Designing a nanobody against the transcriptional regulator YbaQ

How do you bind a patch where greasy side chains sit right beside charged ones? This site on the HTH-type transcriptional regulator YbaQ from Sulfurospirillum diekertiae mixes leucine, proline, valine and phenylalanine with lysine, arginine and glutamate, mostly on helices. A binder has to cover nonpolar surface without stranding polar groups away from water. All the structures and binding effects here come from computer prediction, not from laboratory tests.

Target sequence: MKMMHREPTHPGVFLEEDYFKPLGLTHEEAAKLLGIDISMLEALLQKELRVSQELAMRLERVFKTEWEFWVNAQRAYDVWRQNQINTNTKV

Starting nanobody: QVQLVESGGGVVQPGRSLRLSCAASGSISNILLLGWYRQAPGKQRELVASIRYDGSYTNYADSVKGRFTISRDNSKNTMYLQMNSLKPEDTAVYYCYALKIVEDPLGLLSLEDYWGQGTQVTVSS

Predicted complex (target, then binder):
């Protein structure tokens, strides 16, 4: 049996755990800083929204972490999720 | 511009206490958060404790929970770190930190950090 790669951290999880919680930011405050709808932010935090380059550039503006970090984290999650779908469809 | 000046560092024996102070001056409007970071030789700078400017939220590194307490005095624009039960592994340069909401000329918001110059804390027998 092949060892499955463990789930990489979704960008929304990085955002909640490494930025919002340590700073004590409410979701309302964070959405205002980012200039996005709170429903869009909450969808990201629930892993229901993918980080676009536009959203990644907003994250860089506000939090100073390069936009490439966010896009790469999303890409790693997407690759893992596709592998999970492929594995789950095998008999 | 925010200027941050630390004081209260020194050399103490294990198990003793120190109280660090950080005085903030300059353009201190719209500060979101104040905090303390530390950096030991050969290690990366790490968060020790932070506090929202309005006092609504505090955060501590696991390694200092129950031993360190962050607080602030609004009337003096001063932040404190009470460090109790000090251990040799607490030896580091401690930096005062501020995070400020800034608005650029186009009206876009961002967060900007400011650092003090650091104060040495040495815990040794």
């Amino acid at each position: 049996m092949k060892m499955m790669h463990r789930e990489p951290t979704h960008p929304g999880v990085f955002l909640e755990e490494d930025y919002f919680k340590p700073l004590g930011l409410t979701h309302e405050e964070a959405a205002k800083l980012l200039g996005i709808d709170i429903s869009m932010l909450e969808a990201l935090l629930q892993k229901e929204l993918r980080v676009s380059q536009e959203l990644a550039m907003r994250l860089e503006r506000v939090f100073k972490t390069e936009w490439e970090f966010w896009v790469n984290a999303q890409r790693a999650y997407d690759v893992w999720r596709q592998n999970q779908i492929n594995t789950n469809t095998k008999v | 511009q925010v200027q941050l000046v630390e004081s209260g560092g020194g050399v103490v024996q294990p198990g003793r206490s120190l109280r660090l102070s950080c005085a903030a001056s300059g353009s201190i409007s719209n500060i979101l958060l104040l905090g303390w970071y530390r950096q030991a030789p050969g290690k990366q700078r790490e968060l020790v404790a932070s506090i929202r400017y309005d006092g609504s939220y505090t955060n501590y590194a696991d390694s200092v929970k129950g031993r360190f307490t962050i607080s602030r005095d609004n009337s003096k624009n001063t932040m404190y770190l009470q460090m109790n039960s000090l251990k040799p592994e607490d030896t580091a340069v401690y930096y005062c930190y501020a995070l400020k909401i800034v608005e650029d000329p186009l009206g876009l918001l961002s967060l900007e950090d400011y650092w003090g110059q650091g104060t040495q804390v040495t815990v040794s027998s």

Numbering is sequential along each chain, with no antibody scheme applied. At the start, the binder's CDR1 residues Leu32 and Leu33 rest on target Leu25 and Leu23, respectively. In CDR2, Arg52 pairs with target Glu29 and the Gly24 backbone, with Tyr57 on the same stretch. CDR3 covers target Leu23, Leu33 and Arg61 to Phe63. Every mutation is in the binder, and each mutant is compared with the parent sequence, meaning the best design so far.

1. In the Ser110Gly mutant, the binder's predicted hold on the target is weaker. Ser110, in CDR3, lies against target Arg61 in the parent, while the mutant has no reliable binding pose. Glycine removes the side chain and frees the backbone, which may loosen this part of the loop.

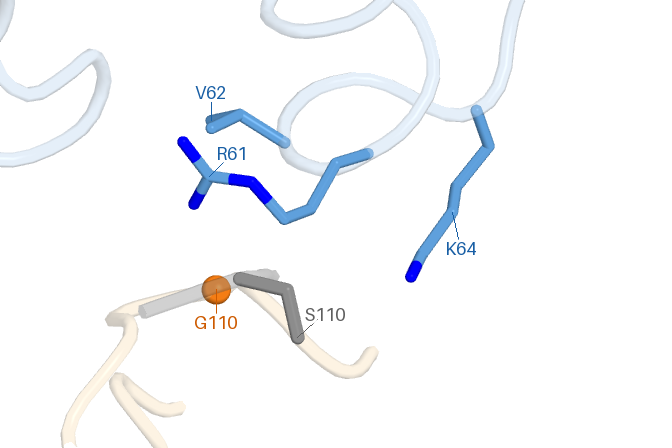
Ser110Gly beside target Arg61, Val62 and Lys64, with the old side chain gray, the new one orange and target residues blue. Here and below, any dashes link polar atoms that lie close in one sampled model; some don't hold up in repeat predictions, and the text doesn't count them.

2. If the binder takes on Glu112Asp, its engagement with the target will likely be enhanced. This CDR3 glutamate has no stable partner, whereas aspartate forms a salt bridge with target Lys64. Binder Asn59 also gains a hydrogen bond to the target Pro22 backbone, so either contact could contribute. This becomes the parent sequence.

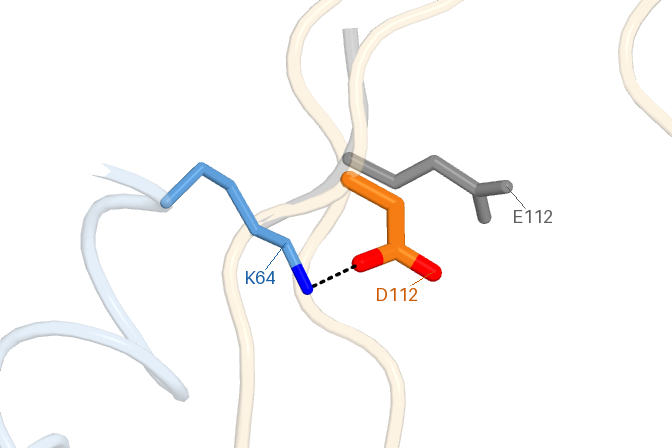
Glu112Asp with target Lys64.

3. Relative to the parent sequence, Leu111Asp is predicted to make the interaction much weaker. Leu111, in CDR3, nestles against target Leu33, Val62 and Phe63, and its backbone hydrogen-bonds to that of Val62. With aspartate, the complex cannot be placed with confidence. Burying a carboxylate among these nonpolar groups is probably too costly.

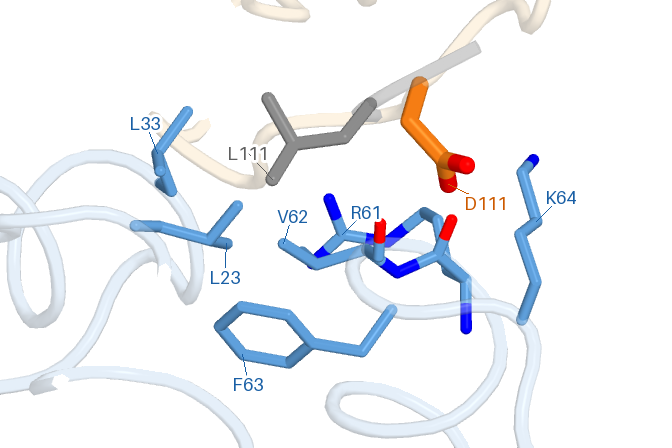
Leu111Asp laid onto the parent's pose, near target Leu33, Val62 and Phe63.

4. With Ser110Thr, the modelled hold is much weaker. Threonine keeps serine's contact with target Arg61 and adds hydrogen bonds to the Arg61 backbone and to Lys64. Next door, however, the binder's Leu111 backbone trades its bond with target Val62 for one with Lys64. The branched side chain may shift the loop in a way the extra bonds cannot repay.

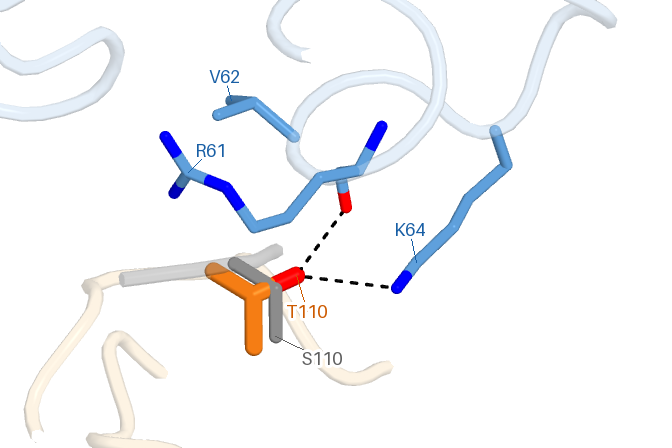
Ser110Thr with target Arg61, Val62 and Lys64.

5. Given Leu99Phe + Leu111Phe, engagement will likely be severely impaired. The parent's CDR3 Leu99 touches target Leu23, and Leu111 sits against target Leu33, Val62 and Phe63. No dependable pose emerges with the phenylalanines. The rings may be too bulky, though this mutant cannot show which is responsible.

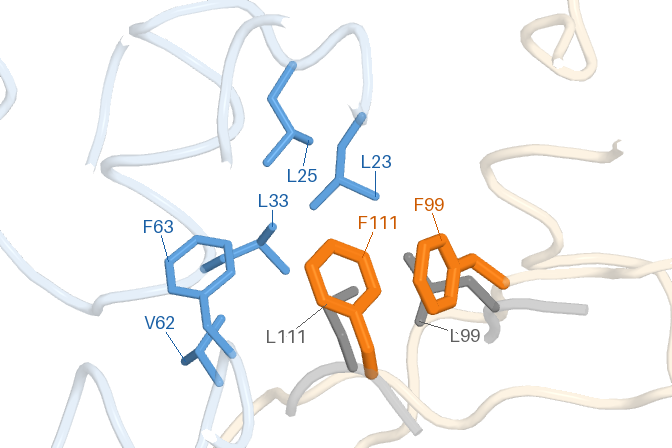
Leu99Phe + Leu111Phe among target Leu23, Leu25, Leu33, Val62 and Phe63.

6. Compared with the parent, Val102Ile + Ser110Gly + Asp112Glu makes the predicted interaction far weaker. Val102, also in CDR3, has no steady target contact, while Ser110 meets target Arg61 and Asp112 pairs with target Lys64. The mutant's placement is uncertain. Ser110Gly was unfavorable alone and may contribute, but the loss belongs to the combination.

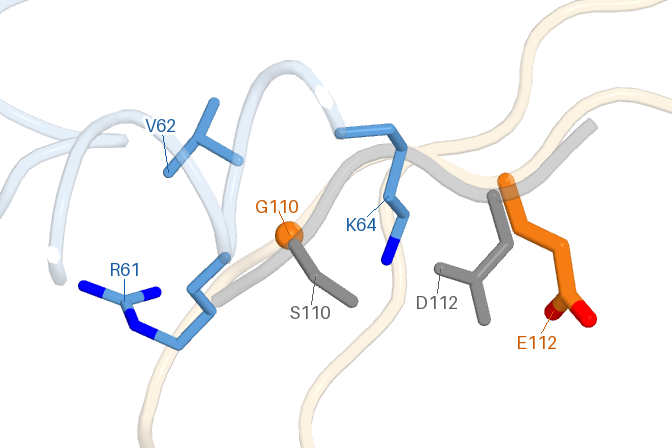
Ser110Gly and Asp112Glu near target Arg61, Val62 and Lys64.

7. In the Leu108Thr + Leu109Asn mutant, the computed hold is much weaker. In the parent's CDR3, Leu108 leans on target Arg61, while Leu109 covers target Leu33 and hydrogen-bonds to Arg61 through its backbone. The polar pair yields no trustworthy pose, plausibly because so much nonpolar surface disappears at once.

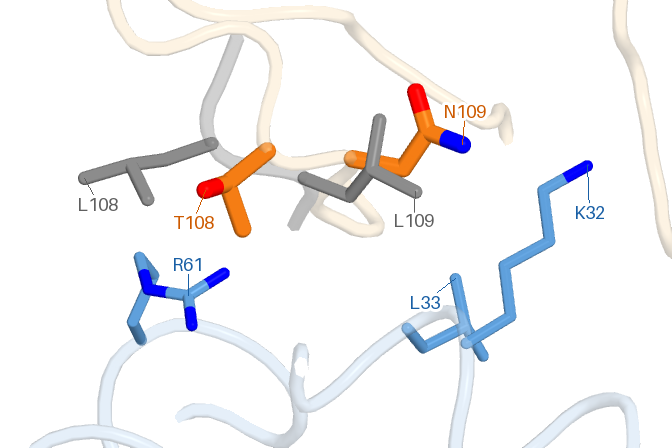
Leu108Thr + Leu109Asn laid onto the parent's pose, with target Lys32, Leu33 and Arg61.

8. If the binder takes on Leu33Tyr, engagement will likely be badly impaired. This CDR1 leucine rests on target Leu23, and with tyrosine the binder finds no well-defined position. A large ring with a hydroxyl may not fit the space.

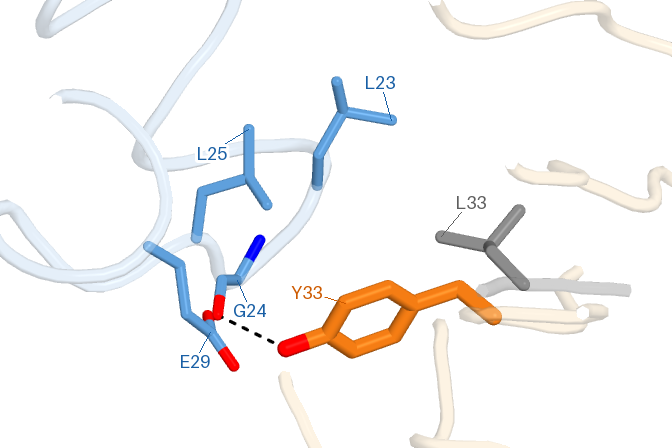
Binder Leu33Tyr near target Leu23, Gly24, Leu25 and Glu29.

9. Relative to the parent, Leu33Ile makes the modelled interaction weaker. Isoleucine touches target Leu23 just as leucine does, so the contacts do not explain the loss. Shape may matter, since isoleucine branches closer to the backbone.

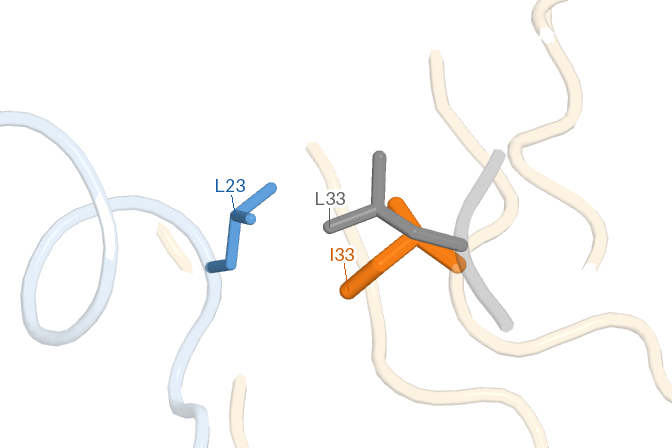
Binder Leu33Ile with target Leu23.

10. With Leu111His, the predicted hold is far weaker. Leucine's fit against target Leu33, Val62 and Phe63 gives way to an unresolved binding mode. A flat, polar imidazole is presumably a poor match for this oily patch.

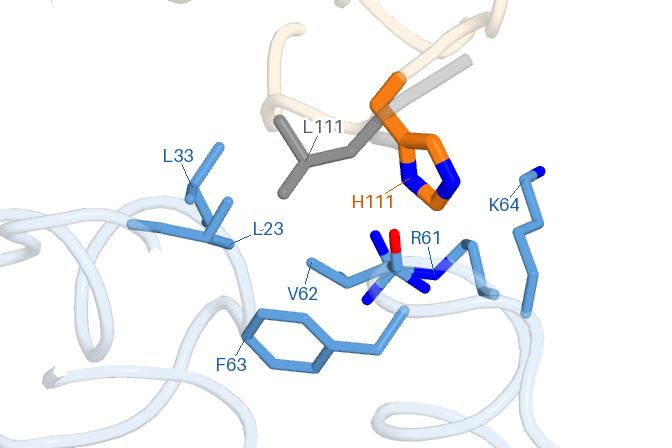
Leu111His laid onto the parent's pose, near target Leu33, Val62 and Phe63.

11. If the binder carries Leu111Val, engagement will likely be greatly impaired. Valine is nonpolar, yet it gives no convincing pose where leucine reaches target Leu33, Val62 and Phe63. Hydrophobicity alone seems insufficient, and valine may be too short or branched in the wrong place.

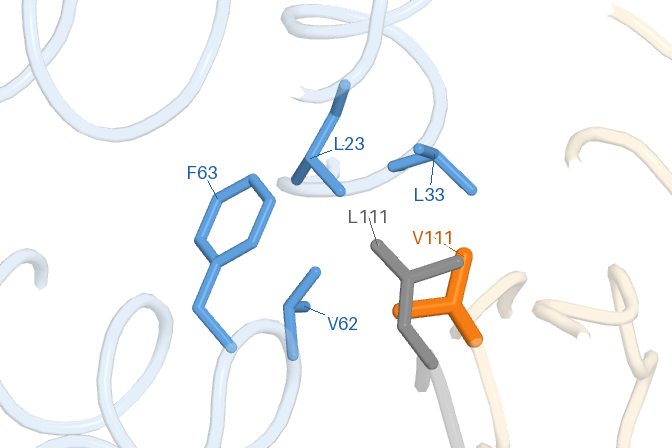
Leu111Val with target Leu23, Leu33, Val62 and Phe63.

12. Against the parent, Leu109Asp makes the predicted interaction weaker. The backbone hydrogen bond to target Arg61 survives, as it needs no particular side chain, but the packing on target Leu33 goes. Binder Asn59 also loses its bond to target Pro22. The leucine's likely job is to cover nonpolar surface, which aspartate does poorly.

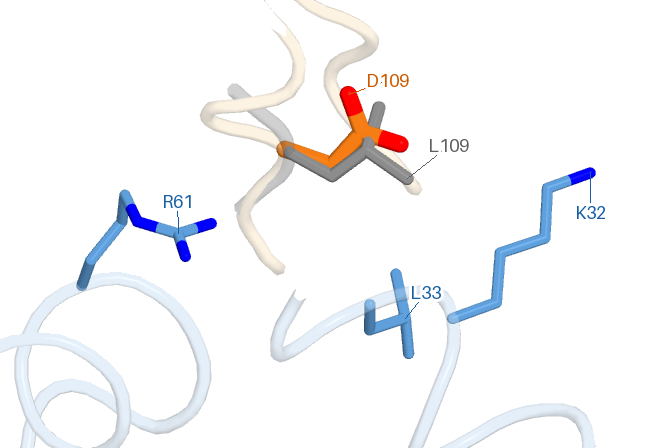
Leu109Asp with target Lys32, Leu33 and Arg61.

13. In the Asp104Asn mutant, the modelled hold is stronger. Neither side chain at this CDR3 position makes a lasting target contact, so the contacts offer no explanation. Removing a negative charge might affect the loop's shape or the overall electrostatics. The mutation is carried forward.

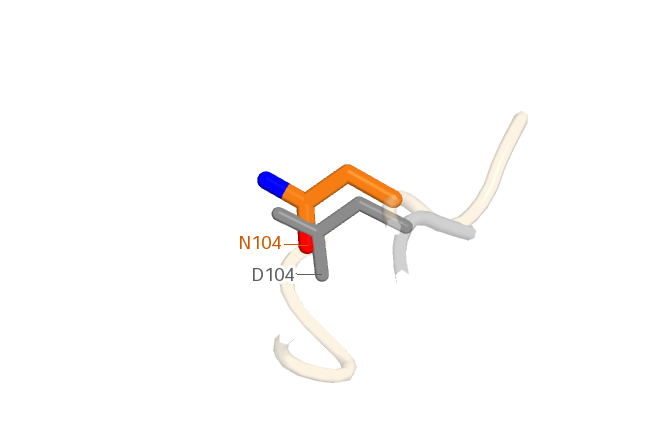
Asp104Asn, with no target residue close enough to draw.

14. If the binder takes on Tyr57Phe + Ile101Val + Asp112Glu, engagement will likely be enhanced. Without its hydroxyl, the CDR2 ring gives up a hydrogen bond to the target Lys21 backbone, but stays on Leu23 and Gly24 and now meets Pro22. Val101, in CDR3, keeps isoleucine's contact with target Leu33, and binder Leu109 gains one with target Lys32. Glu112 retains the salt bridge to target Lys64, so either acid can reach it in a suitable setting. No single mutation can be credited, and all three enter the parent sequence.

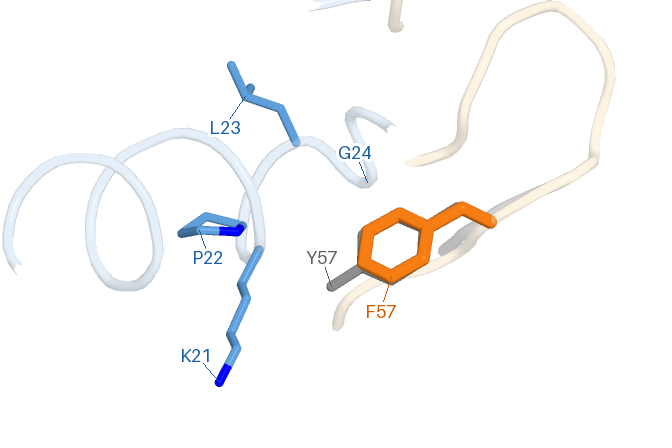
Tyr57Phe with target Lys21, Pro22, Leu23 and Gly24.

15. Relative to that parent, Asn59Leu + Val101Ile makes the predicted interaction stronger. In CDR2, Leu59 packs against target Pro22, replacing asparagine's hydrogen bond to its backbone. The restored Ile101 still touches target Leu33, while binder Leu109 loses contact with target Lys32. Covering the proline ring is a plausible benefit, but the two mutations are not tested separately. Both are kept.

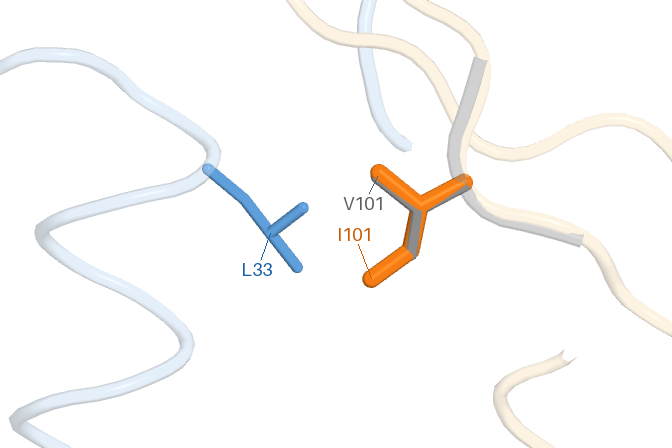
Val101Ile with target Leu33.

16. With Leu111Trp, the computed hold is much weaker. The parent's leucine sits against target Leu33, Val62 and Phe63, whereas the tryptophan mutant has no credible docked arrangement. The indole is probably too large for that space.

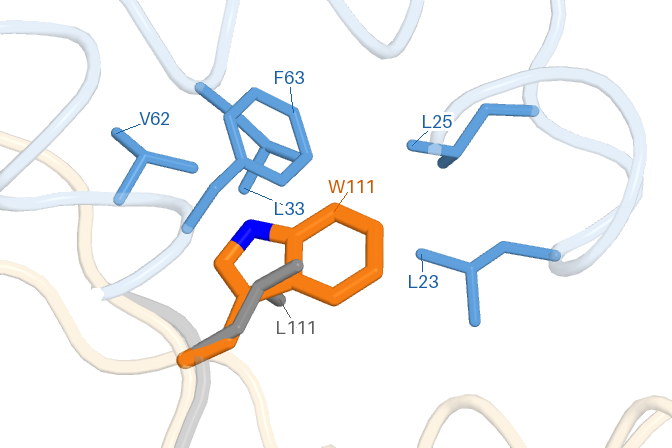
Leu111Trp laid onto the parent's pose, near target Leu33, Val62 and Phe63.

17. Given Leu111Ile, engagement will likely be sharply impaired. Isoleucine still touches target Val62 and Phe63, but loses target Leu33 and the backbone bond to Val62. Binder Leu99 also comes off target Leu23. Since the two side chains are isomers, this points to shape: branching next to the backbone seems to disturb both packing and loop position.

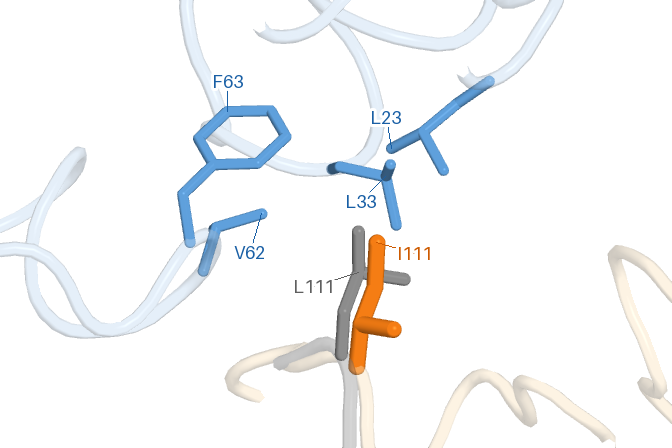
Leu111Ile with target Leu23, Leu33, Val62 and Phe63.

18. Compared with the parent, Leu111Thr makes the modelled interaction far weaker. Leucine's packing and its backbone-to-backbone bond disappear. Threonine instead hydrogen-bonds to the target Val62 backbone and, through its own backbone, to target Lys64. Binder Ser110 swaps its packing on target Arg61 for hydrogen bonds to that residue's backbone and Lys64, and Glu112 loses its salt bridge. As with Ser110Thr, new polar contacts apparently cannot make up for the rearrangement.

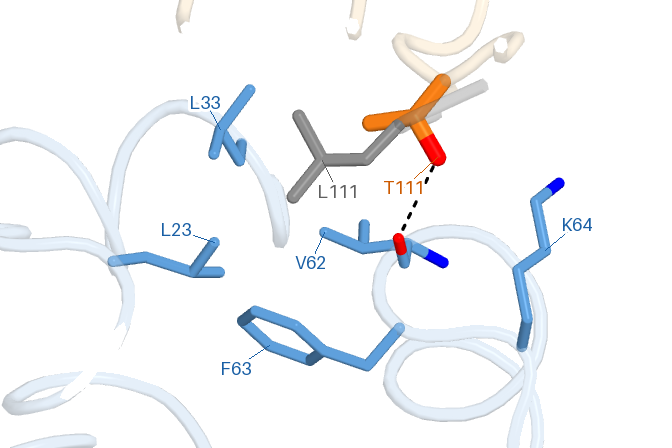
Leu111Thr with target Leu33, Val62, Phe63 and Lys64.

19. In the Phe57Ser mutant, the predicted hold is much weaker. Phenylalanine spans target Pro22, Leu23 and Gly24, while serine makes no consistent contact. Since both tyrosine and phenylalanine engage this stretch, the broad ring is probably what counts.

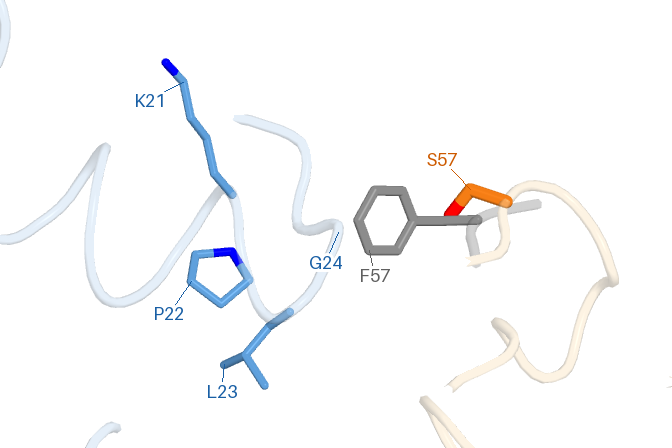
Phe57Ser with target Lys21, Pro22, Leu23 and Gly24.

The best design overall is mutant 15. It differs from the start by Tyr57Phe + Asn59Leu + Asp104Asn, with positions 101 and 112 back at their original residues. It is predicted to bind far better than the starting nanobody, and its interface is modelled with confidence.

Final sequence: QVQLVESGGGVVQPGRSLRLSCAASGSISNILLLGWYRQAPGKQRELVASIRYDGSFTLYADSVKGRFTISRDNSKNTMYLQMNSLKPEDTAVYYCYALKIVENPLGLLSLEDYWGQGTQVTVSS

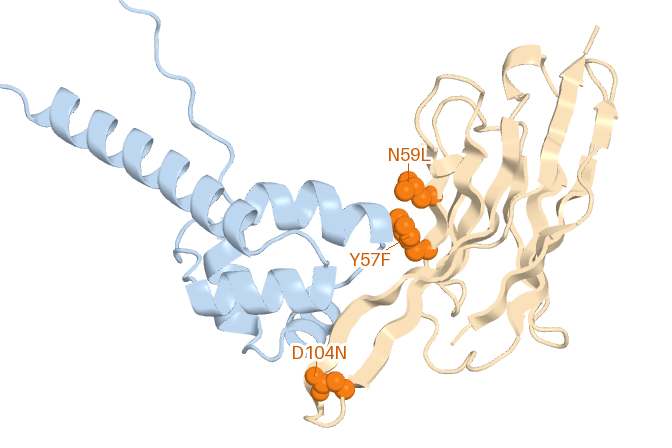
The final complex, with the target pale blue, the binder pale orange and side chains that differ from the start as orange spheres.

So what does this target want? The predictions favor closely fitted nonpolar packing, edged by charge pairs. The clearest preference is for binder Leu111 against target Leu33, Val62 and Phe63, with its backbone bonded to Val62. Beside it, they favor leucine at 109 and serine at 110, while isoleucine or valine at 101 can cover target Leu33.

Over target Pro22 to Gly24, the favored design has an aromatic ring at binder position 57 and leucines at 33, 59 and 99, though the evidence for 59 and 99 comes only from combined mutations. An acid at 112 pairs with target Lys64, and asparagine is preferred to aspartate at 104 for unclear reasons. Binder Leu32 and Arg52 keep their contacts but are never varied, and Leu108 is changed only alongside Leu109.

The predictions argue against polar, aromatic or beta-branched residues at binder position 111, glycine or threonine at 110, aspartate at 109, tyrosine or isoleucine at 33, and serine at 57. They also disfavor gaining hydrogen bonds at the expense of the CDR3 loop's fit.